Side-chain swaps in a minibinder against a bacterial DUF3870 domain

The surface our binder covers is mostly a face of beta strands, with loops around its edges, on a bacterial DUF3870 domain-containing protein. The binder, 81 residues long, lays its first and fourth helices across it.

Here is the target: MYDKDTVYIVGHGRTSSDNAITHHYKIFFISFVVKIETTEIIDLECSATVDITKKFVHSLFIGKKLGEFDEEIEEEIKRRYFGSSQRAIIVAYKDGVKKFNECKQRYYDQ

And here is the starting binder: SLREMIVQTIEFIRRQVRFLGGNAEPEFQSYKERIRNAQTLEEIRAILLELRAMVANYSQEYVSIANVLLEIVDELIAEQQ

Predicted complex (target, then binder):
């Protein structure tokens, strides 16, 4: 299904509220399929359960590059995703960039 | 809620396993139901340990996800002190 030149990674996003009355966690996961040489995200799925949310998050990342953290992607998330998981999505994206670069390092060191 | 967050996360892992050609649908359904019915954080923790062991058969990525859930539960147990 996916070409041999792709890798699969999962970005983890966890945040917490500093509300003095309540303490709660937001978590979010995004699985990415990424072309190792071009760094292009060719497929992804997030941990949301509502179809329109999954499709919307998919649209934010598909065709983008995971090789480095892109502040324009972060700003687009802030501007367009008003759900309570907004921050967790940004953290999951940042974690995905980190994991992809670790994976890429090992891929080429073989 | 905690239970809803955990069930949502288990569902995500289920979709990944199914997409990759795995067949553990009864196991994932059972974990979700047991989480929904758990009465204590300690019961939830035990279920998550079983989940972690099972998903290790598929990918260390899913073990990592289970570990995130366990960390949250352990923090909440510590806060009950």
């Amino acid at each position: 299904m996916y070409d041999k030149d792709t890798v699969y990674i999962v970005g983890h996003g966890r945040t917490s509220s500093d509300n003095a009355i309540t303490h709660h966690y937001k978590i979010f996961f995004i699985s990415f399929v990424v072309k190792i040489e071009t760094t292009e995200i060719i497929d992804l799925e997030c941990s949301a359960t509502v179809d329109i949310t999954k499709k919307f998050v998919h649209s934010l990342f598909i065709g983008k590059k995971l090789g480095e953290f892109d502040e324009e992607i972060e700003e687009e998330i802030k501007r367009r995703y008003f759900g309570s998981s907004q921050r967790a999505i940004i953290v999951a994206y940042k974690d995905g960039v980190k994991k992809f670069n670790e994976c890429k390092q090992r891929y080429y060191d073989q | 809620s905690l239970r809803e967050m955990i069930v949502q996360t288990i569902e995500f892992i289920r979709r990944q396993v199914r997409f990759l050609g795995g067949n553990a649908e009864p196991e994932f359904q059972s974990y979700k139901e047991r989480i929904r019915n758990a009465q204590t954080l300690e019961e939830i923790r035990a279920i998550l340990l079983e989940l972690r062991a099972m998903v290790a058969n598929y990918s260390q990525e899913y073990v990592s996800i289970a570990n995130v859930l366990l960390e949250i539960v352990d923090e909440l147990i510590a806060e009950q002190q």

Nobody has measured binding here; all the structures and outcomes come from a prediction model. Each trial makes one swap in the binder and compares it with the working design, the best so far.

We begin on the fourth helix, with glutamine in place of Glu61, which rests against the target's Val10. This variant's engagement with the target likely fades sharply. The model can no longer place the binder with confidence. Glutamine keeps the shape but drops the charge, so charge may matter, though the Val10 contact doesn't explain why.

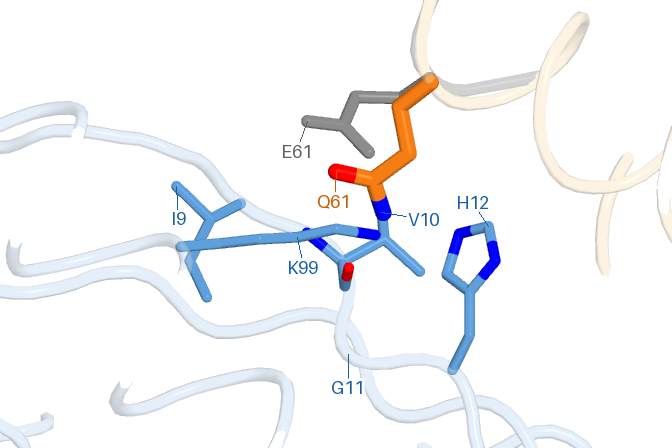
Glutamine in place of Glu61, laid onto the earlier pose near the target's Val10 and Lys99, with the old side chain gray, the new one orange and target residues blue. Throughout, dashed lines are the polar contacts of just the one model drawn; the description keeps to bonds found in a majority of the models.

On the first helix, we try leucine in place of Phe12, whose ring lies against the target's Val10, Phe29, Cys46 and Ser47. The short version: likely much worse binding. No reliable pose emerges. Leucine is hydrophobic too, but probably too small to cover this patch.

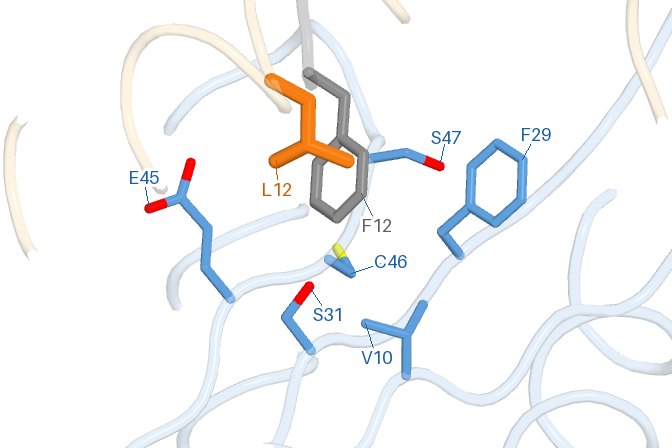
Leucine in place of Phe12, with the target's Val10, Phe29, Cys46 and Ser47.

Next comes lysine in place of Arg15. The arginine, though near the target's positive Lys54, makes a salt bridge with its Glu45 and hydrogen bonds to its backbone at Cys46 and Ala48. With lysine, the complex is predicted to form less readily. The salt bridge survives, but the backbone bonds go, as does the bond from the binder's Gln16 to Glu45. A lone amine apparently cannot replace arginine's broad, branched tip.

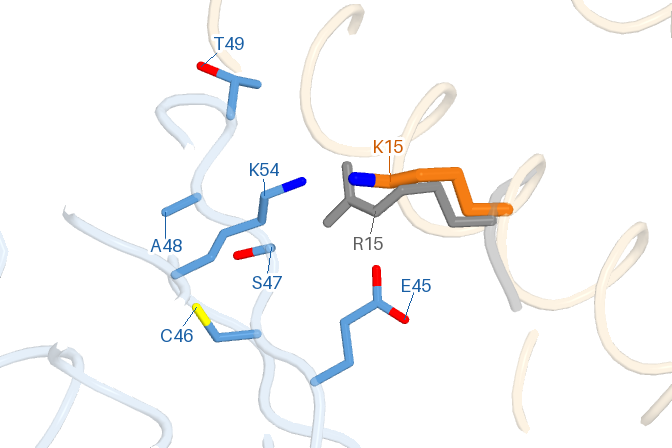
Lysine in place of Arg15, with the target's Glu45, Cys46, Ala48 and Lys54.

Now take isoleucine in place of Phe12, the ring on the target's patch around Phe29. Introducing it is expected to lower binding greatly. Again the model finds no trustworthy pose. Together with leucine, this suggests that the site needs a large, flat ring.

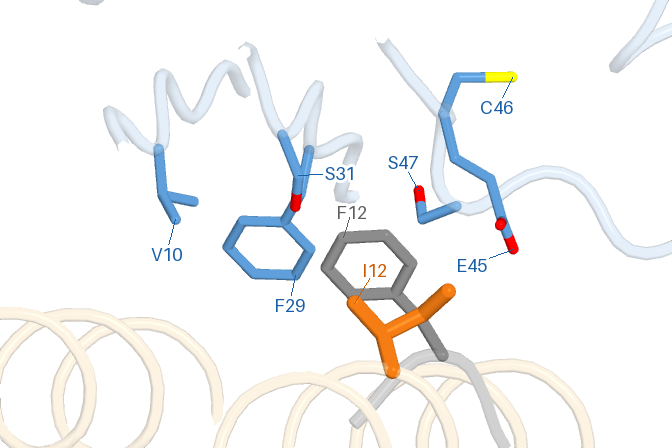
Isoleucine in place of Phe12, with the target's Val10, Phe29, Cys46 and Ser47.

On the fourth helix, we put histidine in place of Tyr62, which touches and hydrogen bonds to the target's Tyr8. The histidine form is predicted to grip the target more tightly, and it becomes the working design. Both interactions remain. The binder's Glu61 now also reaches Tyr8 and bonds to the target's backbone at Val10, while the binder's Phe19 meets the target's Asp43. Perhaps the smaller ring lets the helices settle closer.

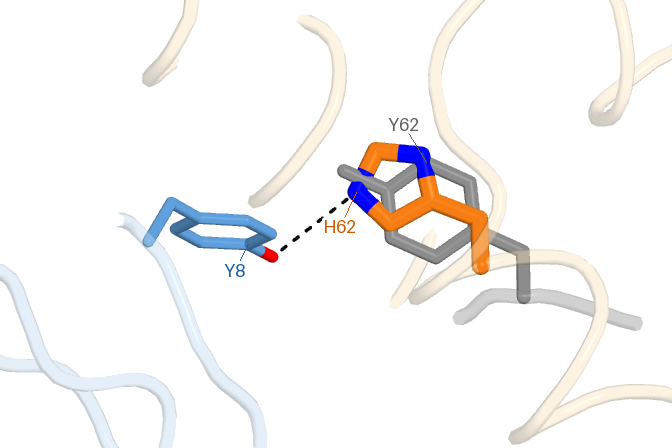
Histidine in place of Tyr62, with the target's Tyr8.

Next is histidine in place of Gln16, a first-helix residue that hydrogen bonds to the target's Tyr8, Ser31 and Glu45. This variant's engagement likely falls away steeply. Histidine only grazes those partners, and the binder's Phe19 and Leu20 lose contacts too. A rigid ring probably cannot match the reach of the flexible amide.

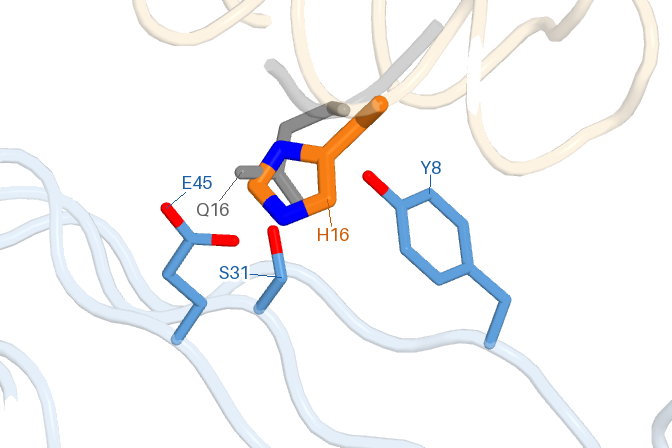
Histidine in place of Gln16, with the target's Tyr8, Ser31 and Glu45.

A turn further along, we try tyrosine in place of Phe19, which leans on the target's Tyr2, Val33 and Asp43. In short, likely much better binding, and tyrosine joins the working design. The ring now lies against the target's Glu45 and hydrogen bonds to it. A hydroxyl plausibly suits this acidic spot, though that bond may not explain the gain.

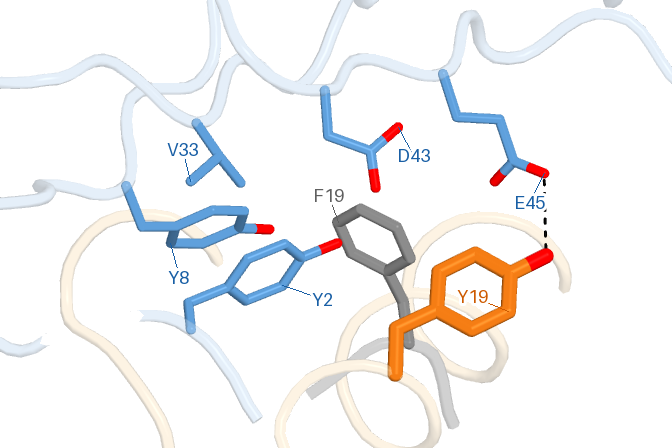
Tyrosine in place of Phe19, with the target's Tyr2, Val33, Asp43 and Glu45.

Consider glutamine in place of Arg15, which pairs with the target's Glu45 near its Lys54. Upon this swap, the modelled complex forms far less readily. Glutamine hardly reaches either residue, the binder shifts position, and its Gln16 loses the bond to Glu45. Any relief from repulsion by Lys54 seems outweighed by the lost charge pairing and reach.

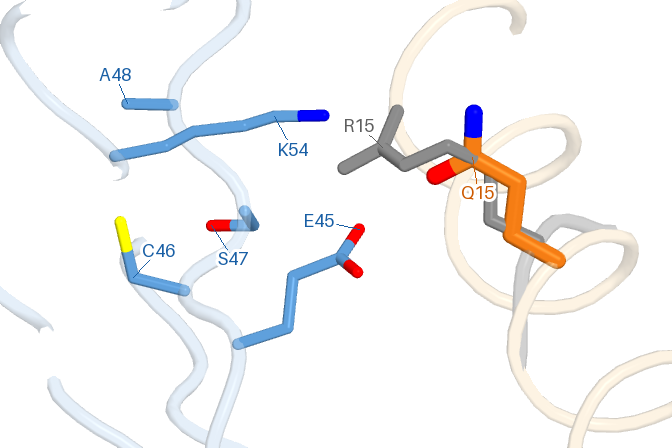
Glutamine in place of Arg15, with the target's Glu45 and Lys54.

Then we have proline in place of Glu61. By now the glutamate sits against the target's Tyr8, Ile9 and Val10, bonds to Val10's backbone and forms a salt bridge with the target's Lys99. Introducing proline is predicted to weaken binding greatly. It still touches Tyr8 and Val10, but both polar links vanish, and the binder's Tyr19 and Leu20 lose packing. Like glutamine, proline lacks the negative charge, a possible common cause, and it may also strain the helix.

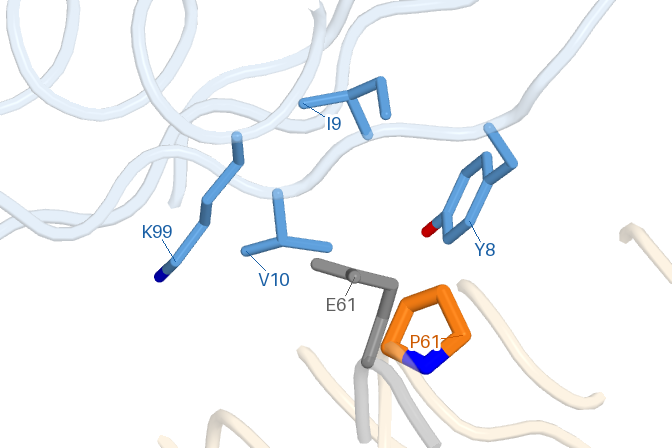
Proline in place of Glu61, with the target's Tyr8, Ile9, Val10 and Lys99.

We turn to leucine in place of Tyr19, the ring that touches and bonds to the target's Glu45. The leucine form is expected to grip about as tightly, so tyrosine stays. Leucine nestles against the target's Tyr2 instead. Hydrophobic contact may compensate, and tyrosine's bond appears dispensable. The contacts don't explain why phenylalanine, which also touched Tyr2, fares so much worse.

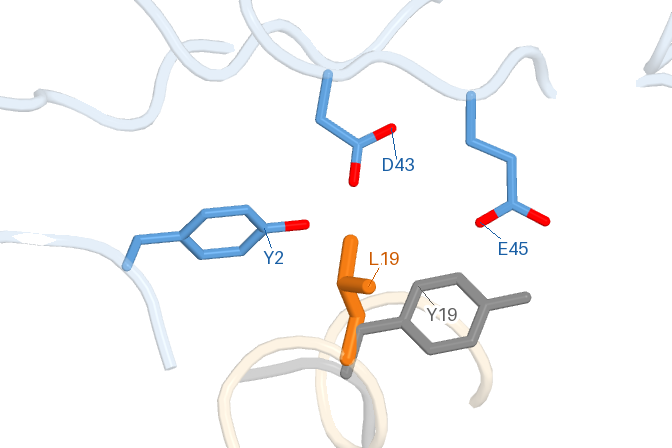
Leucine in place of Tyr19, with the target's Tyr2, Asp43 and Glu45.

At the same position, we try arginine in place of Tyr19, again replacing the ring beside the target's Glu45. This variant's engagement likely intensifies, and arginine is carried forward. It forms salt bridges with the target's Asp43 and Glu45. A long, positive side chain probably complements these neighbouring acids better than a neutral one can.

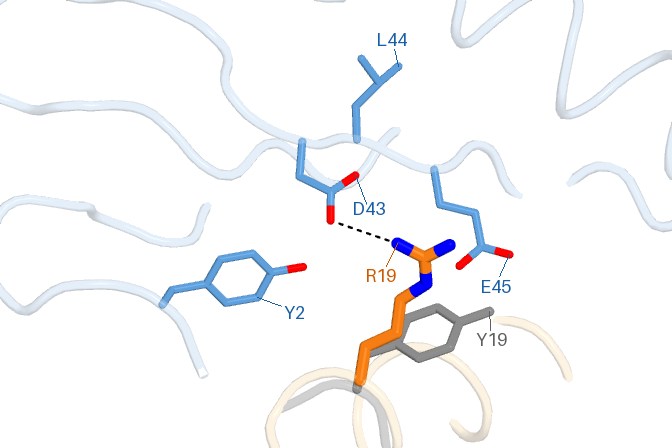
Arginine in place of Tyr19, with the target's Asp43 and Glu45.

Down the fourth helix, we put aspartate in place of Glu71, which in the working design only brushes the target's Arg14. The short version: likely little change, and glutamate stays. Aspartate's contact is just as faint, so shortening this side chain presumably has little to disturb.

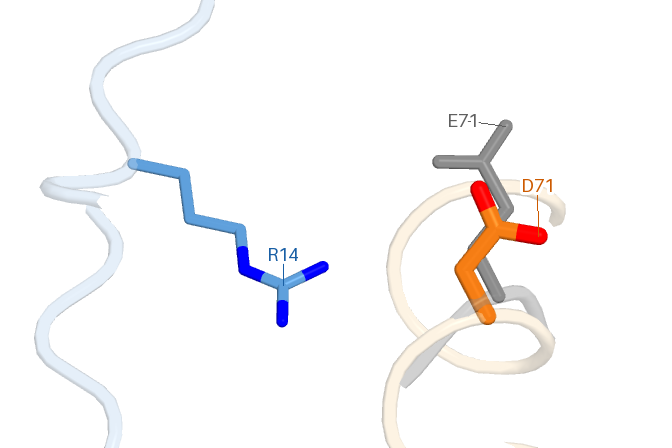
Aspartate in place of Glu71, with the target's Arg14.

Next, glycine in place of Gln16, which rests on the target's Ser31 and hydrogen bonds to both Ser31 and Glu45. With glycine, the complex is predicted to form less readily. Only a glancing contact with the target's Tyr8 is left here. The binder's Phe12 gains a contact, but its Arg15 loses the bond to the target's Ala48, and its Glu61 loses the target's Lys99. As with histidine, the missing amide bonds are a likely cause, and glycine may loosen the helix.

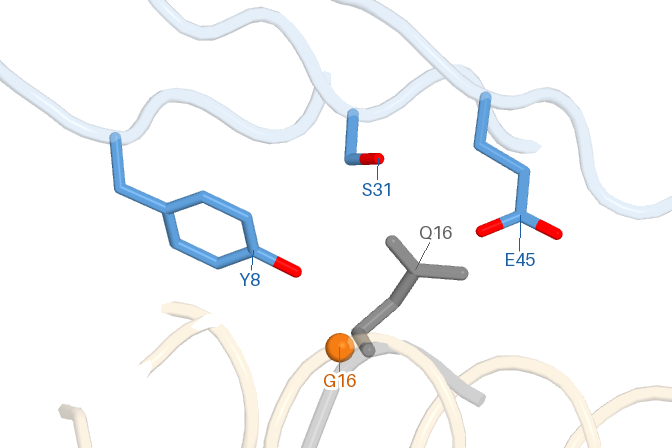
Glycine in place of Gln16, with the target's Tyr8, Ser31 and Glu45.

We revisit lysine in place of Arg15, now with His62 and Arg19 in the binder. Arg15 holds the target's Glu45 and its backbone at Cys46 and Ala48. Introducing lysine is expected to lower binding. This time even the salt bridge goes, while the like charge of the target's Lys54 remains close. Positive charge alone again seems insufficient.

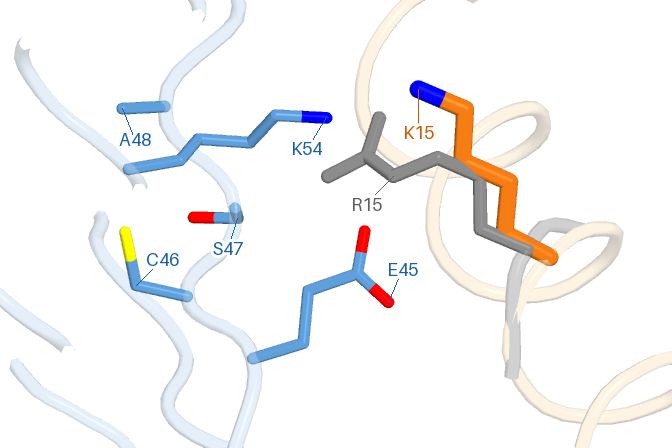
Lysine in place of Arg15, with the target's Glu45, Cys46, Ala48 and Lys54.

Now we try alanine in place of Glu75, a fourth-helix residue that makes a salt bridge with the target's Arg14. The alanine form is predicted to hold on about as tightly, and we keep glutamate. Alanine makes no lasting contact, so the bridge seems to add little, perhaps because water competes for it.

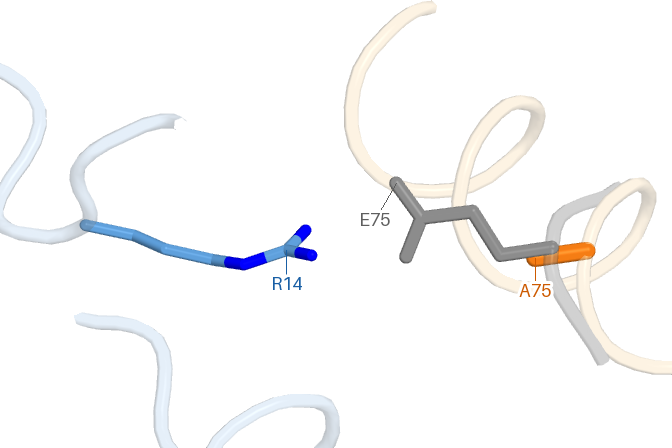
Alanine in place of Glu75, with the target's Arg14.

Near the start of the first helix comes lysine in place of Met5, which lies on the target's Ile27. This variant's engagement likely remains about steady, and methionine stays. Lysine just skims the target's Tyr25 and Ile27, suggesting that methionine's packing contributes little.

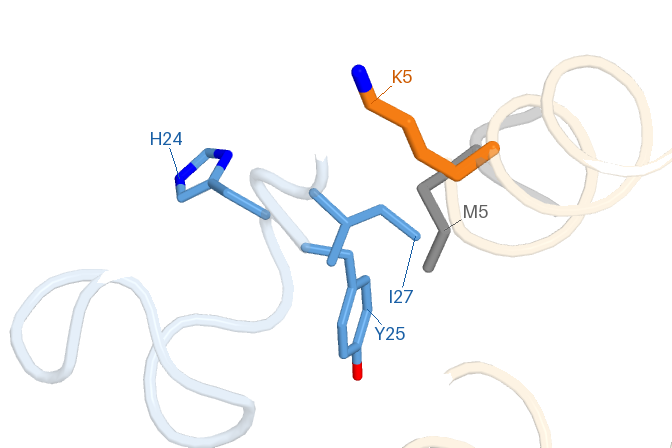
Lysine in place of Met5, with the target's Tyr25 and Ile27.

In the loop after that helix, we put isoleucine in place of Gly21, which scarcely meets the target's Met1. Put briefly, likely much worse binding. Isoleucine finds no stable partner, and the binder's distant Glu61 loses its links to the target's Val10 backbone and Lys99. Local contacts don't account for this; the turn may need a backbone shape that glycine adopts easily.

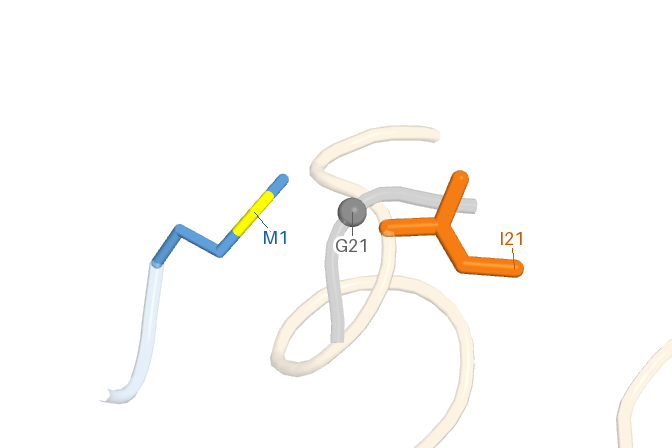
Isoleucine in place of Gly21, with the target's Met1.

The best design overall therefore carries histidine in place of Tyr62 and arginine in place of Phe19. It is predicted to bind far better than the starting binder, with a confidently modelled interface.

Here is its sequence: SLREMIVQTIEFIRRQVRRLGGNAEPEFQSYKERIRNAQTLEEIRAILLELRAMVANYSQEHVSIANVLLEIVDELIAEQQ

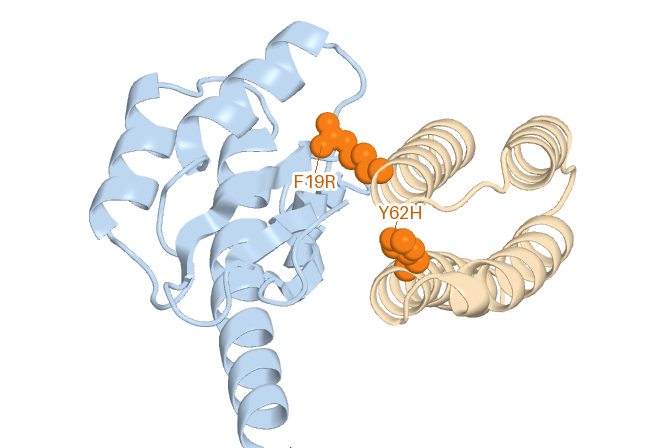
The whole final complex, target pale blue and binder pale orange, with the side chains that differ from the start as orange spheres.

So what does this target want? On the binder's first helix, the predictions favor Phe12's ring over the target's Phe29 patch, and Arg15, Gln16 and Arg19 gathered around the target's Glu45, with Arg19 also reaching Asp43. On the fourth helix, they favor an acidic Glu61 facing the target's Val10 and Lys99, and a compact His62 against its Tyr8. Binder positions 5, 71 and 75 tolerate the swaps tried. The predictions argue against smaller aliphatic side chains at binder position 12, lysine or glutamine at 15, histidine or glycine at 16, losing the acid at 61, and a bulky, branched residue in place of the loop's Gly21.